# Mutating a nanobody against a DUF3486 family protein

Target, a DUF3486 family protein: MVTLIQRRWKIAKLFIGGQMARPSNIDKLPEDVRAELHSELSRTNFTGYEWLSLWLADKGYSVSKSAIQRYAVANKNEILGLQQESRFHQAQLRLNALGVAATISPGKDLGSLKNDADALLKWALFGY

Starting nanobody binder, numbered sequentially along the chain: EVQLVESGGGLVQAGGSLRLSCVASGIDVGTNPLAWYRQPPGNERDWVATIYRGNTEYADSVKGRFTVSRDNAKNTLYLQMNSLEPEDTATYYCWDYNNRIWGQGTLVTVSS

Computed backbone of the complex, before any changes:
Amino acid sequence: MVTLIQRRWKIAKLFIGGQMARPSNIDKLPEDVRAELHSELSRTNFTGYEWLSLWLADKGYSVSKSAIQRYAVANKNEILGLQQESRFHQAQLRLNALGVAATISPGKDLGSLKNDADALLKWALFGY
Amino acid sequence: EVQLVESGGGLVQAGGSLRLSCVASGIDVGTNPLAWYRQPPGNERDWVATIYRGNTEYADSVKGRFTVSRDNAKNTLYLQMNSLEPEDTATYYCWDYNNRIWGQGTLVTVSS
Repeated sequence: MVTLIQRRWKIAKLFIGGQMARPSNIDKLPEDVRAELHSELSRTNFTGYEWLSLWLADKGYSVSKSAIQRYAVANKNEILGLQQESRFHQAQLRLNALGVAATISPGKDLGSLKNDADALLKWALFGY
Repeated sequence: EVQLVESGGGLVQAGGSLRLSCVASGIDVGTNPLAWYRQPPGNERDWVATIYRGNTEYADSVKGRFTVSRDNAKNTLYLQMNSLEPEDTATYYCWDYNNRIWGQGTLVTVSS
């Protein structure tokens, strides 16, 4: 149940941004699906909108590549880091995953280990 | 090792058709998100089409003329290009989104 304070907080959030943000189909996605979309946008440095549109279509969500691009631009700071300490926390998660990857495959080069670490982190966050 | 090898390019007259192939190794064409891009002479690479599982998307400039398909048994991605125009002249590249790997490209020249 949403309290009056939480309801006022949501309303204030909508007006504090200056121009009212238009709700998008991406805001309606399940949290886990949207989190994976954020991860992919961050991982690809905000590219690949066309395949992400098809990826969402495969999951049963109709979102155009243009809508993904507009969402990504409007939410870039949130996608890259959601909280004051988000960059630091993200760095810690990546280093932890890199350490696990290096333990599993100690002879691999750094580039290969980074790819392994990304896969481990994706699995840990989203279950894939 | 992931490798993409394009072929099937050549010289074709306007209004003609051509089918490009992209033979993949080290990935599964049936499940990986793959794309066709093209680079016109003296220009940047432009997106042409993307396929992921049962879903496709095309650039507006090629909709209705180009079709992406695949043959999972040959692990090959195809681009069927119909009603070709001189503006379609470019080097065509296959792209794997997961491994971020380009093929070497195949040149298509459309003469008027």

All structures and binding effects described here are computed rather than measured.

## Mutant 1: N98R

Binder Asn98, in CDR3, only grazes target Arg43. N98R is expected to leave the strength of the complex about the same.

Arg98 brushes target Arg43 and Trp51 without settling against either, so the longer side chain seems to add little in this setting. The starting design remains the baseline.

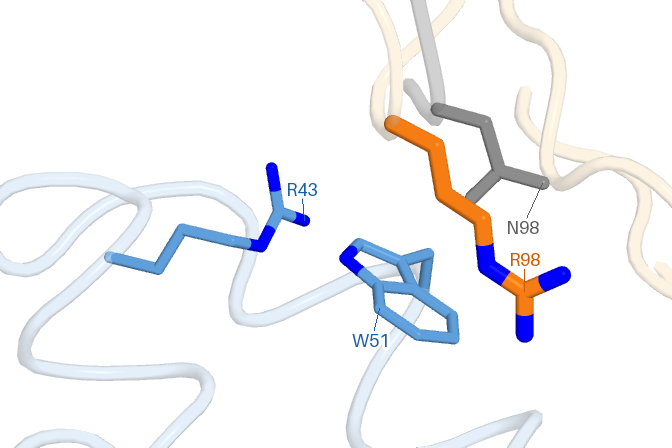
N98R beside target Arg43 and Trp51, with the old side chain gray, the new one orange and target residues blue. In every panel, a dashed line is a polar contact in that particular model; the discussion ignores those that don't recur across predictions.

## Mutant 2: N55H+N98K

Binder Asn55, in CDR2, rests against target Leu54, while Asn98 skims target Arg43. With N55H+N98K introduced, the predicted affinity rises.

His55 lies across target Leu54, Ala57 and Asp58 and hydrogen bonds to Asp58. Lys98 still only skims Arg43, and binder Arg100 gains a hydrogen bond to target Thr47. A ring that offers both packing surface and polar nitrogens plausibly helps, although this pair does not separate the two effects. Both mutations enter the baseline.

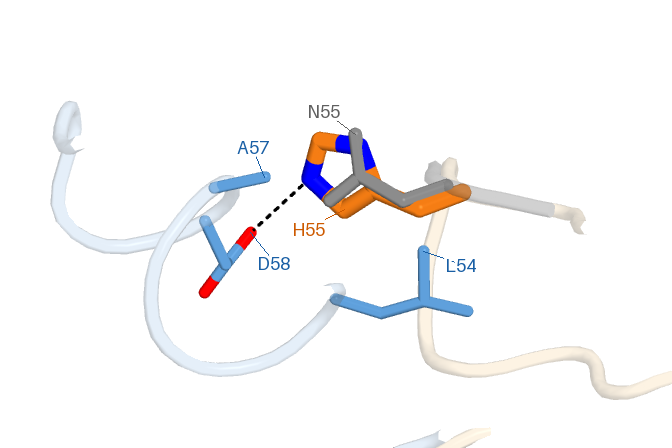
N55H with target Leu54, Ala57 and Asp58.

## Mutant 3: N32R+H55T

Binder Asn32, in CDR1, has no lasting target contact, whereas His55 covers target Leu54 and Ala57 and hydrogen bonds to Asp58. The complex bearing N32R+H55T is predicted to be far looser than the baseline.

The mutant cannot be placed reliably on the target. Threonine may be too short to replace histidine, but the bulky, charged Arg32 could also interfere. Neither is kept.

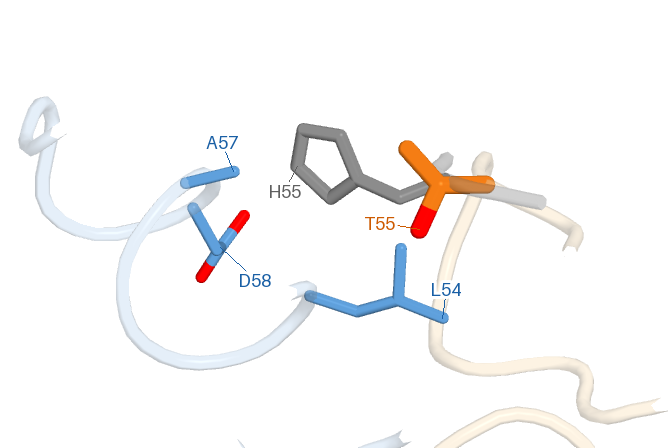
H55T with target Leu54, Ala57 and Asp58.

## Mutant 4: Y97L+R100Q

In CDR3, binder Tyr97 sits against target Gly48 and Trp51 and hydrogen bonds to Glu50, while binder Arg100 hydrogen bonds to target Thr47. The model says Y97L+R100Q greatly weakens the interface.

No dependable binding geometry emerges. Leucine has neither tyrosine's aromatic face nor its hydroxyl, a likely cost, though R100Q may contribute. The baseline stands.

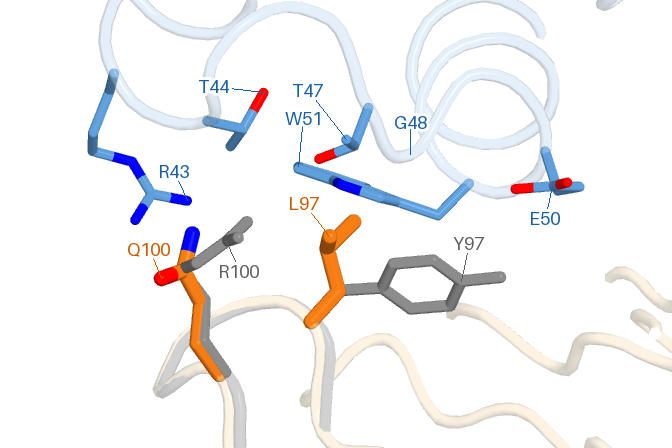
Y97L+R100Q overlaid on the baseline pose, near target Thr47, Gly48, Glu50 and Trp51.

## Mutant 5: R53E

Binder Arg53, in CDR2, forms a salt bridge with target Asp58. In the calculation, R53E appears to compromise binding severely.

The binder's position becomes uncertain. The likely cause is charge reversal, which replaces an attractive pair with neighboring carboxylates that repel. Arg53 stays in the baseline.

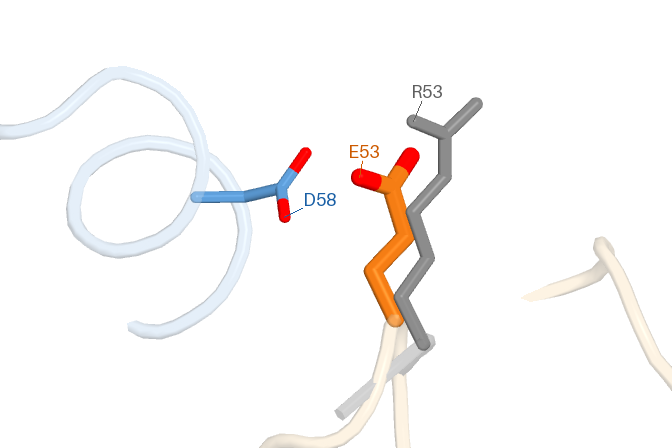
R53E overlaid on the baseline pose, beside target Asp58.

## Mutant 6: I51P+Y97R

Binder Ile51, in CDR2, makes glancing contact with target Leu54, and Tyr97 engages target Gly48, Glu50 and Trp51. Prediction for I51P+Y97R: strongly affinity-reducing.

The modelled complex is too uncertain to show new contacts. Proline could distort the strand leading into the CDR2 loop, and arginine removes the aromatic ring at position 97. Either might account for the loss, and both are dropped.

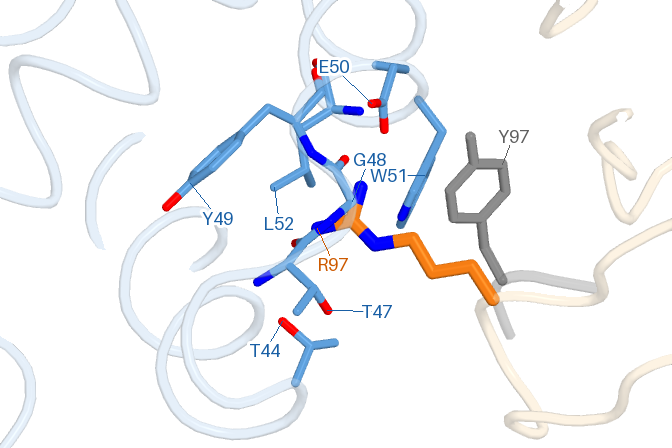
Y97R in the double mutant, overlaid on the baseline pose near target Gly48, Glu50 and Trp51.

## Mutant 7: Y97R

Binder Tyr97, with its ring against target Gly48 and Trp51 and its hydrogen bond to Glu50, now changes alone. Y97R is expected to weaken the complex sharply.

Again no convincing placement appears, so this mutation is damaging even without Pro51. Arginine could in principle pair with target Glu50, but a flexible, charged chain apparently cannot replace the ring beside Trp51. Tyr97 is retained.

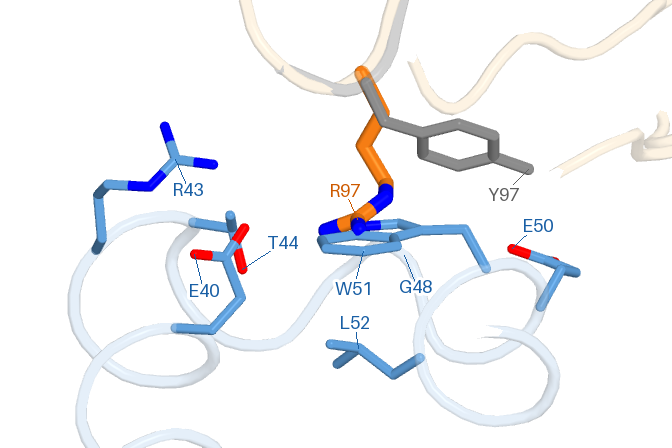
Y97R overlaid on the baseline pose, near target Arg43, Gly48, Glu50 and Trp51.

## Mutant 8: Y52M+H55L

Binder Tyr52, in CDR2, nestles against target Trp51, Leu54, Trp55 and Asp58. Binder His55 covers target Leu54 and Ala57 and hydrogen bonds to Asp58. With Y52M+H55L introduced, the computed affinity falls steeply.

The mutant has no well-defined bound position. Both rings give way to aliphatic chains, probably sacrificing shape fit along with the histidine's hydrogen bond. Their separate costs are unknown, and neither mutation is kept.

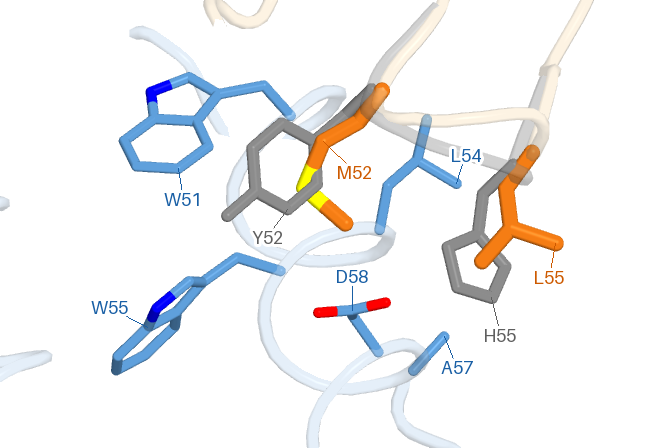
Y52M+H55L overlaid on the baseline pose, with target Trp51, Leu54, Trp55, Ala57 and Asp58.

## Mutant 9: E57L

Binder Glu57, in CDR2, only just reaches target Leu54. The complex bearing E57L is predicted to be tighter than the baseline.

Leu57 fits against target Glu50, Leu54 and Lys65. It probably buries nonpolar surface on Leu54 and on the carbon stems of the charged residues, while removing a negative charge near Glu50. The gain comes even though binder Arg100 loses its hydrogen bond to target Thr47. E57L joins the baseline.

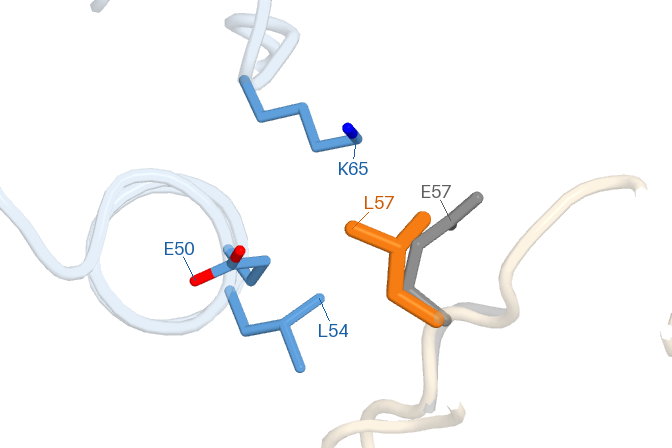
E57L with target Glu50, Leu54 and Lys65.

## Mutant 10: G54E+H55R

Binder Gly54, in CDR2, makes no persistent target contact. Its neighbor His55 lies on target Leu54, Ala57 and Asp58, now hydrogen bonding to both the backbone and side chain of Asp58. The model says G54E+H55R leaves the interface about as strong as before.

Glu54 finds no steady partner. Arg55 covers the same patch as histidine and hydrogen bonds to the backbone of target Ala57, suggesting that another side chain able to pack and donate a hydrogen bond can serve here. The baseline is unchanged.

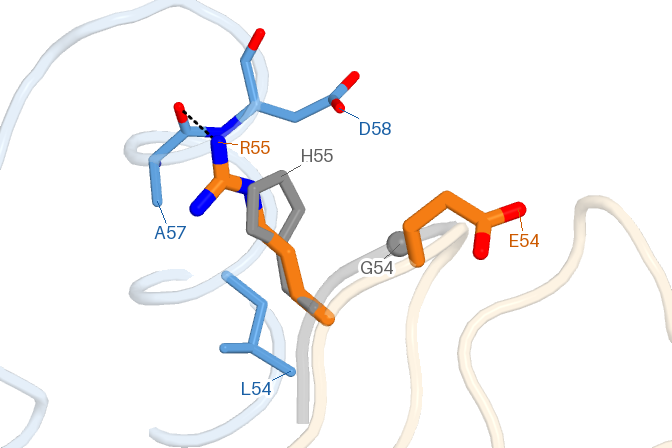
G54E+H55R with target Leu54, Ala57 and Asp58.

## Mutant 11: Y52M+L57Y

Binder Tyr52 contacts target Trp51, Leu54, Trp55 and Asp58, and binder Leu57 meets target Glu50, Leu54 and Lys65. In the calculation, Y52M+L57Y appears to undermine binding badly.

No trustworthy arrangement of the chains results. Both mutants containing Met52 fare poorly, which points to a need for the Tyr52 ring. Neither isolates it, however, and tyrosine may be too bulky at position 57. Both mutations are discarded.

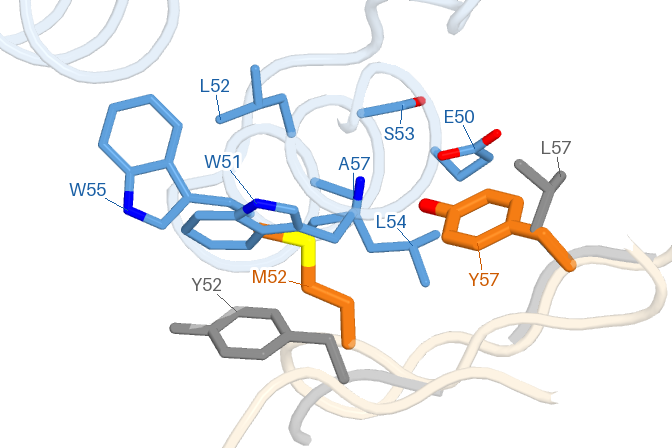
Y52M+L57Y overlaid on the baseline pose, near target Glu50, Trp51, Leu54 and Trp55.

## Mutant 12: H55N+K98N

Both positions return to their starting asparagines. Binder His55 spans target Leu54, Ala57 and Asp58 with hydrogen bonding to Asp58, and binder Lys98 now leans on target Trp51. Prediction for H55N+K98N: strongly affinity-reducing.

The binder cannot be positioned with confidence. This sequence is simply the starting design plus E57L, so the benefit of Leu57 seems to depend on support from position 55, position 98 or both. His55 and Lys98 stay.

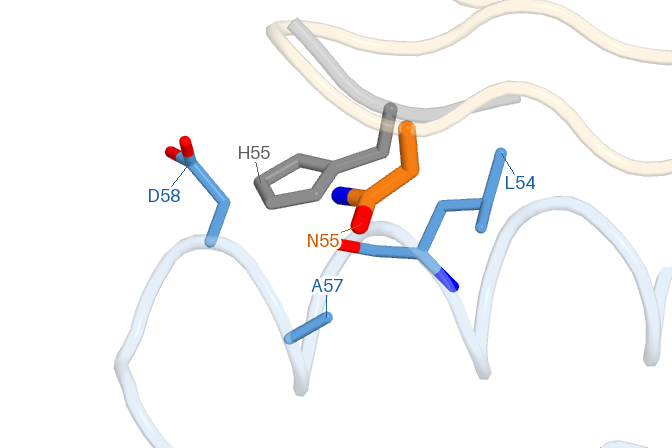
H55N overlaid on the baseline pose, with target Leu54, Ala57 and Asp58.

## Mutant 13: H55I

Binder His55, which covers target Leu54 and Ala57 and hydrogen bonds to Asp58, changes on its own. H55I is expected to weaken the complex.

Ile55 contacts the same residues but makes no hydrogen bonds to them, and binder Lys98 loses its packing against target Trp51. Nonpolar contact alone therefore seems unable to match histidine. The baseline holds.

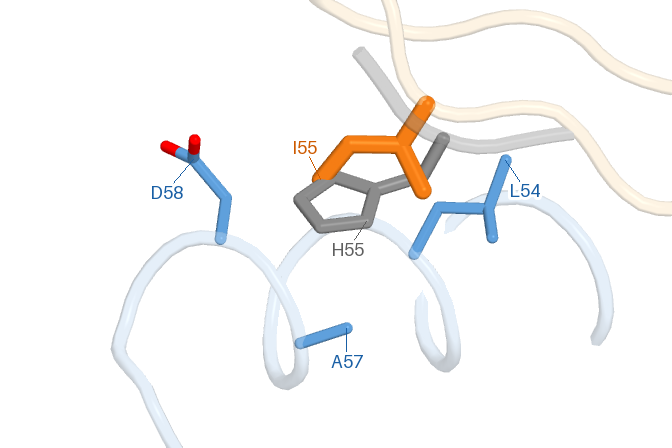
H55I with target Leu54, Ala57 and Asp58.

## Mutant 14: H55N+K98R

In the baseline, binder His55 engages target Leu54, Ala57 and Asp58, and binder Lys98 rests on target Trp51. With H55N+K98R introduced, the predicted affinity falls.

Asn55 reaches only target Leu54. Arg98 trades the Trp51 contact for a backbone hydrogen bond to target Arg43, and binder Arg100 regains its bond to target Thr47. These gains apparently do not cover the losses. The drop is smaller than in mutant 12, so arginine seems preferable to asparagine at position 98 here, although they are comparable in mutant 1. Neither mutation is kept.

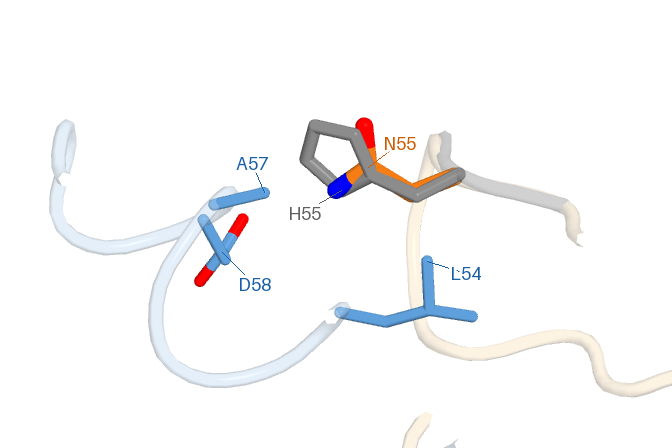
H55N with target Leu54, Ala57 and Asp58.

## Mutant 15: P33R+I51L

Binder Pro33, in CDR1, lies against target Trp51, while binder Ile51 brushes target Leu54. The complex bearing P33R+I51L is predicted to be much looser than the baseline.

No reliable bound structure is found. Replacing a compact ring beside tryptophan with a long, charged chain seems the likelier cause, but an effect of the milder I51L cannot be excluded. The baseline stands.

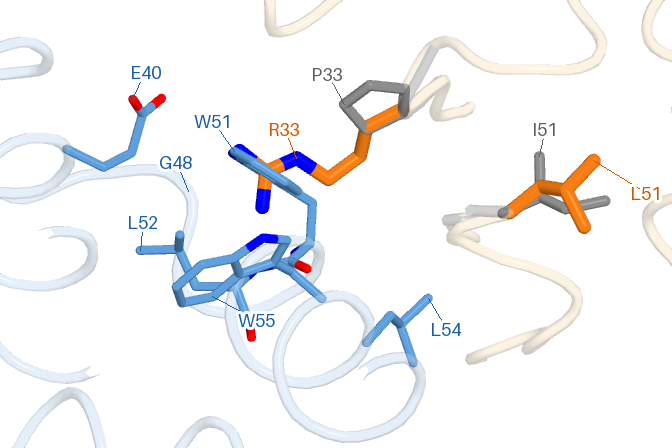
P33R+I51L overlaid on the baseline pose, near target Trp51, Leu54 and Trp55.

## Mutant 16: R53K+R100L

Binder Arg53 presses against target Asp58 and forms a salt bridge with it. Binder Arg100 lightly contacts target Arg43, Thr44 and Thr47. In the calculation, R53K+R100L appears to boost binding.

Lys53 preserves the salt bridge, Leu100 only grazes Arg43 and Thr44, and binder Tyr97 gains a backbone hydrogen bond to target Arg43. Removing a positive charge near Arg43 may let CDR3 settle closer, though neither mutation is tested alone. Both enter the baseline.

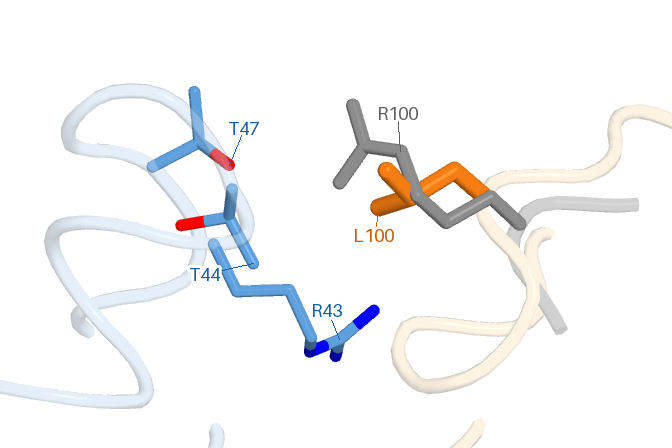
R100L with target Arg43, Thr44 and Thr47.

## The best design

The overall best carries R53K+N55H+E57L+N98K+R100L: EVQLVESGGGLVQAGGSLRLSCVASGIDVGTNPLAWYRQPPGNERDWVATIYKGHTLYADSVKGRFTVSRDNAKNTLYLQMNSLEPEDTATYYCWDYKNLIWGQGTLVTVSS

It is predicted to bind far better than the starting design, with moderate confidence in the modelled interface.

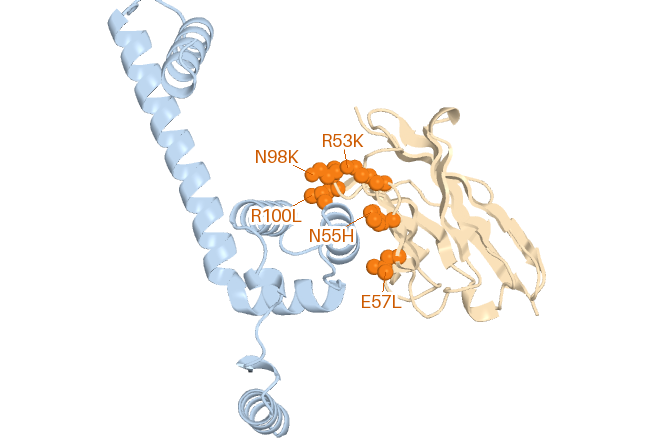
The whole final complex, with the target pale blue, the binder pale orange and side chains that differ from the start as orange spheres.

## What this target wants from a binder

The predictions favor covering the helical face around target Trp51 and Leu54 with rings and nonpolar side chains. Binder Pro33, Thr50, Tyr52 and Tyr97 surround Trp51, while binder Leu57 and framework Trp47 extend the contact toward target Glu50 and Lys65. Single mutations support tyrosine over arginine at 97 and leucine over glutamate at 57. The case for Pro33 and Tyr52 rests on paired mutations, and Trp47 and Thr50 are untested.

Around target Asp58, the predictions favor a positive charge at binder position 53 and a side chain at 55 that both packs and hydrogen bonds, with histidine the best supported. In the final model, binder Lys98 rests on target Trp51 and forms a salt bridge with Glu40. It also makes a backbone hydrogen bond to target Arg43, despite their like charges. Binder position 100 appears not to need a charge.

The predictions argue against an acid at binder position 53 and a purely aliphatic residue at 55. They also disfavor removing the ring at 97 and, less certainly, those at 33 and 52.